# Fitting a nanobody to the helix and strands of a DUF3764 protein

This site asks a binder to handle charge and grease side by side. The target, a bacterial DUF3764 domain-containing protein, presents a helix that mixes glutamates with nonpolar side chains, next to strands offering isoleucines and backbone hydrogen-bonding groups. A nanobody has to cover the nonpolar surface without stranding the polar groups. All structures here, and all gains, losses and ties, are computed rather than measured.

Target sequence: MEIFFIAKFTCSYNEWKSVYDGDLELRKQFMKDDLVGKVNENTAMIKATITDPEKMEKVMSERIPEIAPKLGLEHEIYTLTKMNNE

Starting nanobody: QVQLVESGGGLVQPGGSLRLSCAASGSTRIFLSMGWYRQAPGEQRESVASMLFTGNTNYADSVKGRFTISRDNAKNTVALQMNSLKPEDTAVYYCHAERLTKEEVEEYWGQGTQVTVSS

In silico complex, binder last:
């Protein structure tokens, strides 16, 4: 399943990206093929294929609250549906 | 099969408080999202408050500062503390939860609990 995240943070993009990149081994447990885009200094987008939804729930529910206060981090989470008119 | 069971509804006077609680059974997995919707007679169901598995909350403008959502991921429960209740808060309140599978988002709804705010 493909998931799209909007990450919103009060830190700089580079600070967020440093933490994101440092968490690669955690993310690999439940996702692959992540694409990361900078929207602005306080917003990023991530598209990824979720390989293990249950592990995503466990890992993120522990990790995100740990880092969120320092980064001012919040997420919006969307699923992607293929349109009939491609 | 996942079931959501609400409790804590009832009749209360304006300015009063109620605490709604919802427990999920049939799964030990953490839900992606848990929260509350409400529907008054003749109106559409509207989101009241929600909390992601990561702790992020969202509130309807009409309840901000009066209602507080909380979650216990270990117990798969969500609660809504409703303070400073107004007659306009009268509705059936529904527990709502979402989780991912490999194929889809699964949504679950409780049966609803009546909240009545009246003199």

Numbering runs sequentially along each chain, without an antibody scheme. Each round mutates the best design so far and is compared with it.

## The helix face and its borders

Round 1 tries R29Q in CDR1, which is likely to be detrimental to binding. The binder's Arg29 lies against target Glu54 and forms a salt bridge with target Glu57. Glutamine is shorter and neutral, and the variant has no reliable modelled placement. Losing the positive charge beside these acids is a reasonable explanation, and Arg29 stays.

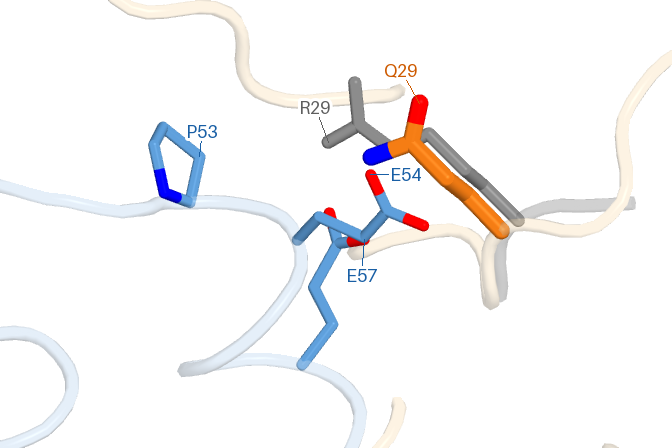
R29Q beside target Pro53, Glu54 and Glu57, with the old side chain gray, the new one orange and the target's residues blue. Each close-up shows one of several predicted models, with close polar atoms joined by dashes; the discussion ignores those that don't recur across predictions.

In round 2, with R99Y in CDR3, predicted affinity is essentially unchanged. The binder's Arg99 only grazes target Glu57, and tyrosine does the same, while binder Ile30 picks up target Ser61. This arginine seems too peripheral for its charge to count for much. The mutation is not kept.

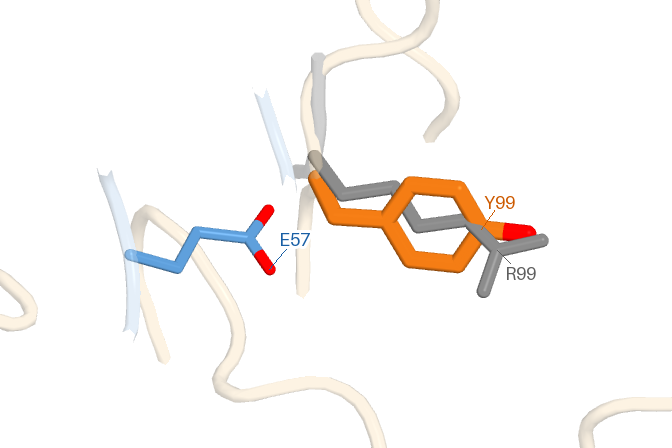
R99Y near target Glu57.

Round 3 brings F53L in CDR2, and the computed outcome is positive for binding. The binder's Phe53 spreads across target Met56, Glu57, Met60, Ser61 and Ile77. Leucine keeps Glu57, Met60 and Ser61, while binder Thr54 loses its hold on target Met60. Shedding contacts does not itself explain a gain, but a smaller aliphatic group may sit more comfortably against the helix. F53L is carried forward.

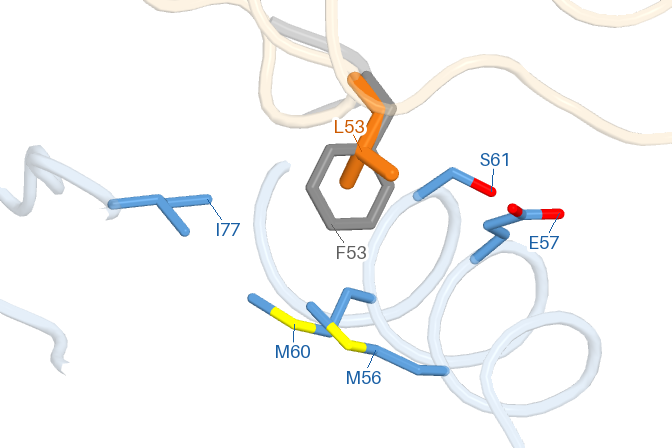
F53L among target Met56, Glu57, Met60, Ser61 and Ile77.

Round 4, V105L in CDR3, is predicted to leave the complex about as stable as before. The binder's Val105 rests on target Thr79, whereas leucine only brushes Thr79 and Met1. Loosening that contact costs nothing evident, which suggests a tolerant edge position. Valine stays.

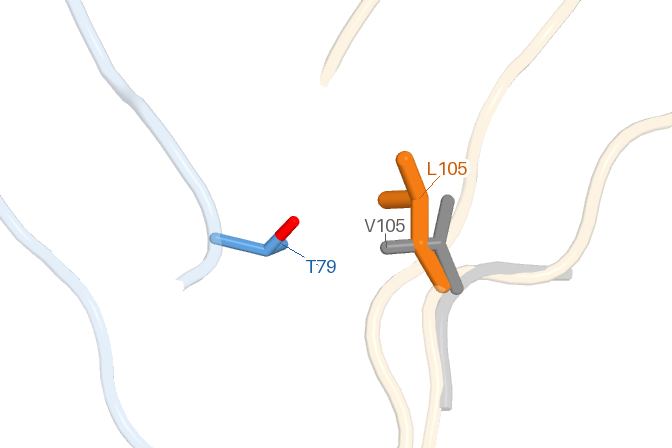
V105L next to target Thr79.

Round 5 tests R29Y, which seems to hurt binding in the model. Tyrosine makes only glancing contact with target Glu54, and the salt bridge to target Glu57 disappears. Elsewhere, binder Arg99 pairs with target Glu54 and binder Leu100 gains a backbone hydrogen bond to target Glu57, while binder Val105 leaves target Thr79. These new polar contacts apparently cannot replace Arg29, so it is retained.

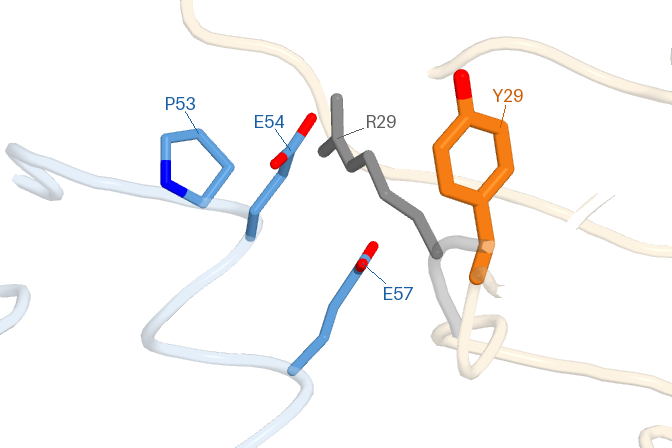
R29Y beside target Pro53, Glu54 and Glu57.

## The loops around the nonpolar patch

With T101I in CDR3, round 6, the binder is predicted to grip the target much worse. Its Thr101 has only light contact with target Met1 and Pro53, yet the isoleucine variant cannot be placed with confidence. Such faint contacts do not explain the loss. Threonine's hydroxyl or smaller size may support the loop's shape, and it stays.

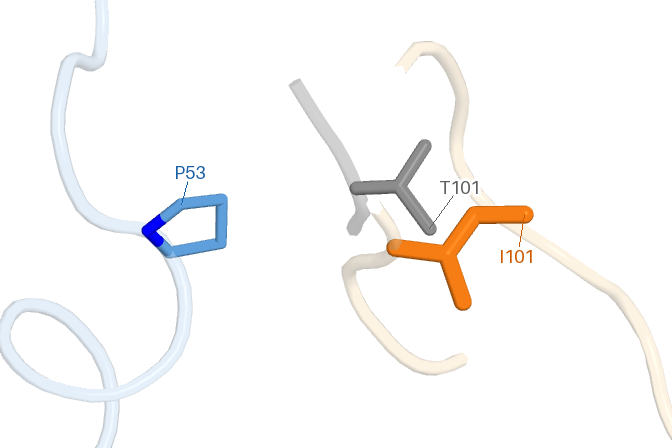
T101I, laid onto the earlier design's pose, near target Pro53.

Round 7 makes T54S in CDR2, which is likely to weaken binding. The binder's Thr54 sits against target Ile64. Serine keeps the hydroxyl but lacks the methyl group, and the model no longer settles on a convincing complex. That methyl probably supplies a useful nonpolar contact, so threonine remains.

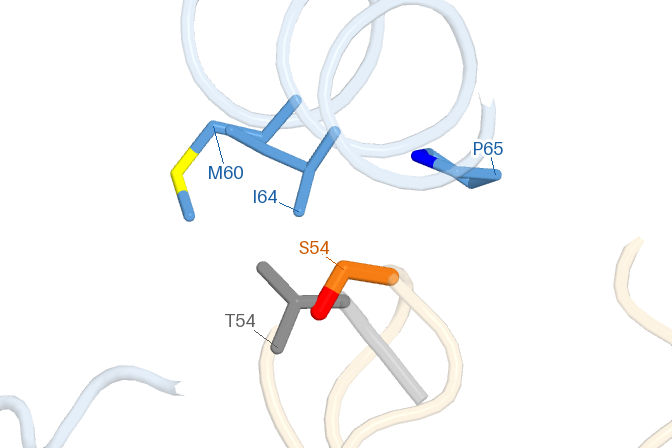
T54S facing target Met60, Ile64 and Pro65.

In round 8, once R29G is in the sequence, affinity is expected to be far lower. Glycine removes both the salt bridge to target Glu57 and the chain that lies along target Glu54, and no dependable binding geometry emerges. It may also loosen CDR1, which could explain why it fares worse than glutamine or tyrosine. All three lack the positive charge, and Arg29 stays.

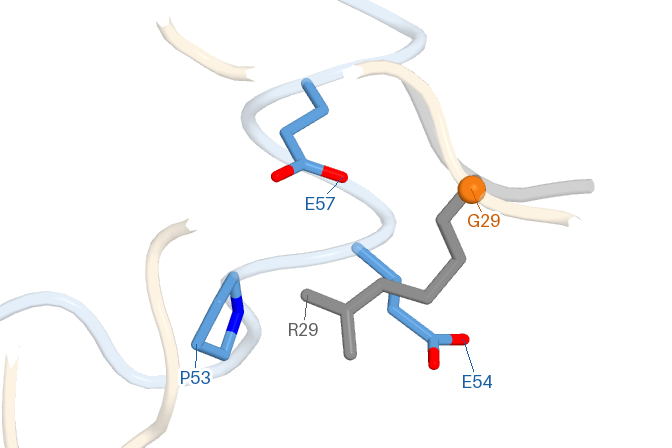
R29G beside target Pro53, Glu54 and Glu57.

Round 9 puts L100Y into CDR3, and the computed result is strongly negative for binding. In the best design so far, Leu100 nestles against target Ile3 and Met56. With tyrosine, the binder's placement becomes uncertain. A long, rigid ring with a hydroxyl tip plausibly fits this nonpolar spot poorly, and leucine is kept.

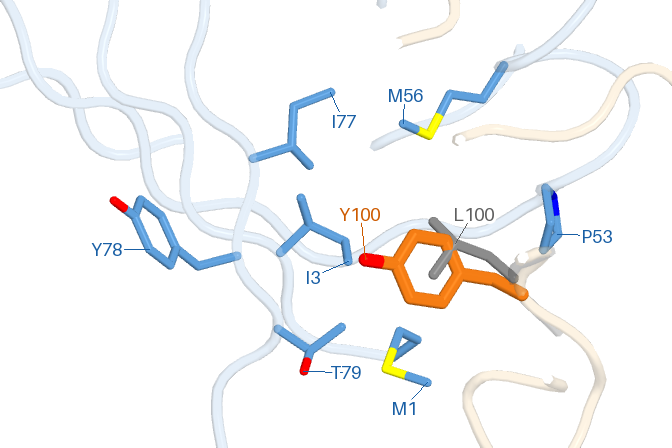
L100Y, laid onto the earlier design's pose, among target Met1, Ile3, Pro53, Met56 and Ile77.

Round 10, L32F in CDR1, leaves the modelled stability of the complex about the same. The binder's Leu32 only skims target Met56 and Ile77, while phenylalanine makes firm contact with both. However, binder Leu100 loses target Ile3. The ring seems to trade one nonpolar contact for another, and it is not carried forward.

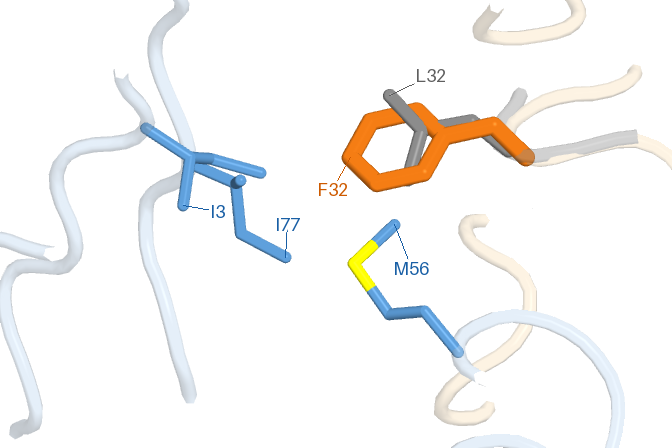
L32F near target Ile3, Met56 and Ile77.

## CDR2, between strand and helix

Round 11 tries N56H, which appears to hurt predicted binding. The binder's Asn56 leans on target Glu74 and hydrogen-bonds to the backbone of target His75. Histidine still touches Glu74 but makes its hydrogen bond there too, giving up His75. The backbone bond may be the more valuable one, since it ties the loop to a fixed part of the strand. Histidine is dropped.

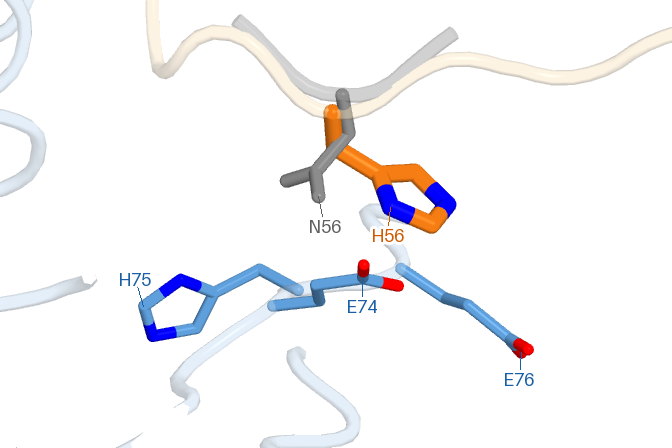
N56H along target Glu74, His75 and Glu76.

With L52Y in round 12, the binder is expected to hold the target far less well. Its Leu52 lies on target Ile77, a simple pairing of aliphatic side chains. The tyrosine variant yields no trustworthy arrangement of the two proteins. The ring may be too large for the space beside the strand, so Leu52 stays.

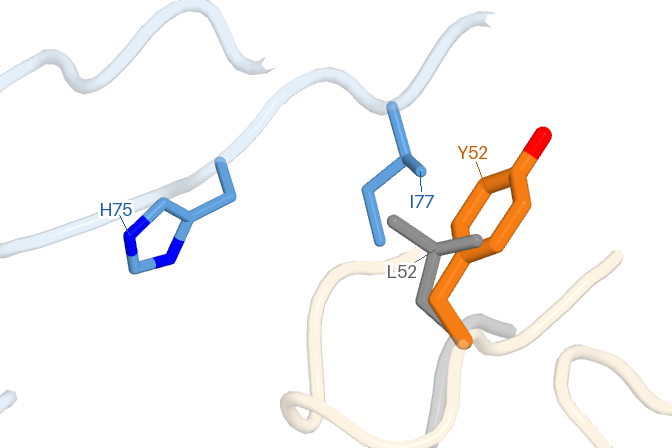
L52Y beside target His75 and Ile77.

Round 13 makes N56Q, which is likely to benefit binding. Like asparagine, glutamine contacts target Glu74 and hydrogen-bonds to the target His75 backbone, although binder Leu52 slips off target Ile77. The contacts alone do not explain the gain. The extra methylene may let the amide reach the strand with less strain. N56Q joins F53L in the best design so far.

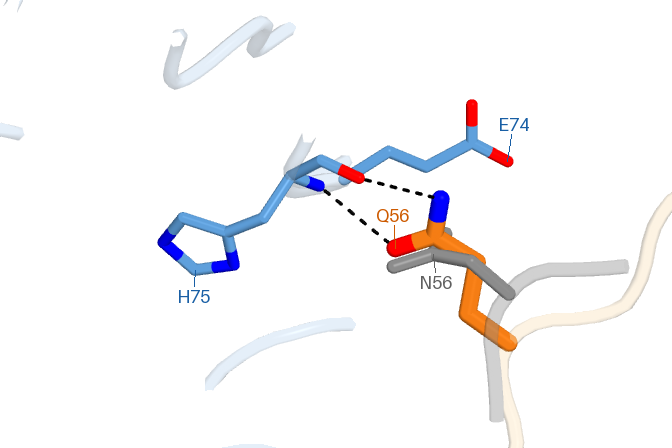
N56Q against target Glu74 and His75.

In round 14, T54N is predicted to lower affinity sharply. The binder's Thr54 now touches both target Met60 and Ile64. Asparagine presents a polar amide to these greasy side chains, and the model cannot confidently seat the variant. Together with the serine result, this suggests that the position needs threonine's compact, methyl-bearing branch. It stays.

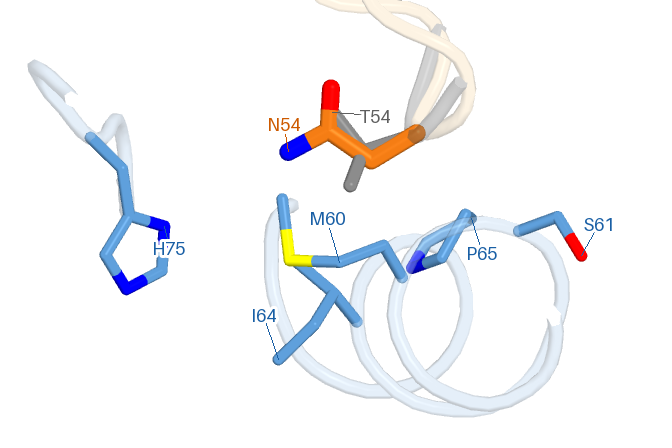
T54N among target Met60, Ser61, Ile64, Pro65 and His75.

Round 15 tests N58K, and the computed effect on binding is flat. Neither asparagine nor lysine at this binder position keeps a lasting contact with the target. The added charge presumably has no partner within reach, and the mutation is left out.

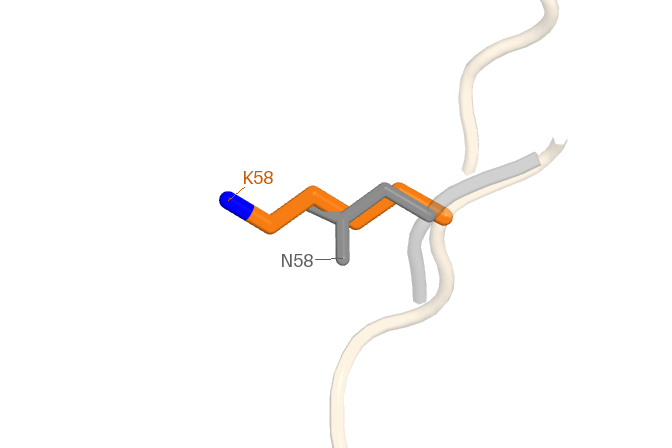
N58K, with no target residue close enough to be drawn.

Round 16, L53V, is predicted to stabilize the complex. The binder's Leu53 contacts target Glu57, Met60 and Ser61, whereas valine keeps only Ser61. Meanwhile, binder Ile30 regains target Glu57 and binder Leu52 returns to target Ile77. As with the step from phenylalanine to leucine, less bulk is favored, perhaps because it lets the neighboring residues settle. L53V is kept.

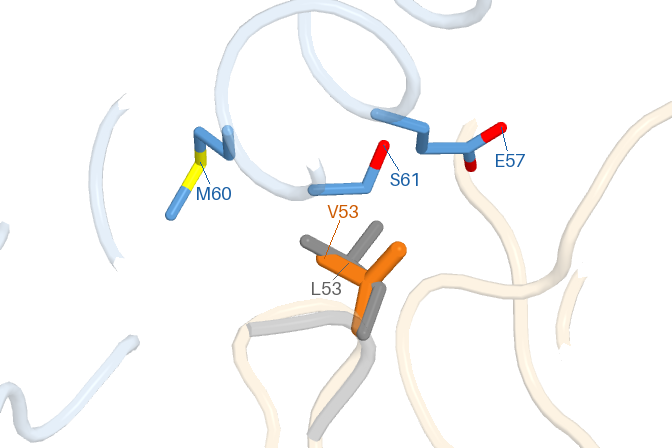
L53V against target Glu57, Met60 and Ser61.

## The whole interface

The best design overall carries F53V/N56Q relative to the start. It is predicted to bind far better than the starting nanobody, with moderate confidence in the modelled interface.

Final sequence: QVQLVESGGGLVQPGGSLRLSCAASGSTRIFLSMGWYRQAPGEQRESVASMLVTGQTNYADSVKGRFTISRDNAKNTVALQMNSLKPEDTAVYYCHAERLTKEEVEEYWGQGTQVTVSS

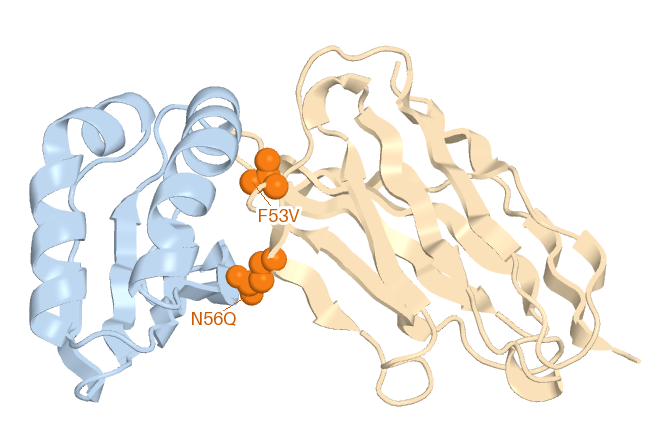
The final complex, with the target pale blue, the binder pale orange and the side chains changed by F53V/N56Q shown as orange spheres.

So what does this target want? At its acidic Glu54 and Glu57, the predictions favor arginine at binder position 29 over every neutral replacement tried. Further along the helix, they favor a small aliphatic residue at binder position 53, facing target Ser61, and threonine at binder position 54, against target Met60 and Ile64. On the strand, they favor an amide at binder position 56 that reaches the target His75 backbone, with glutamine ahead of asparagine.

For the nonpolar patch, the predictions favor leucine at binder positions 52 and 100, which end up on target Ile77 and on target Met1 and Met56, respectively. Binder Thr101 is also worth preserving despite its light contact. The substitutions tried at binder positions 32, 58, 99 and 105 make little computed difference.

On the binder, the predictions argue against tyrosine at 52 or 100, isoleucine at 101, serine or asparagine at 54, histidine at 56, and removing the charge at 29. They favor compact side chains that fit, around a well-placed salt bridge and a hydrogen bond to the strand, over larger ones that simply touch more of the target.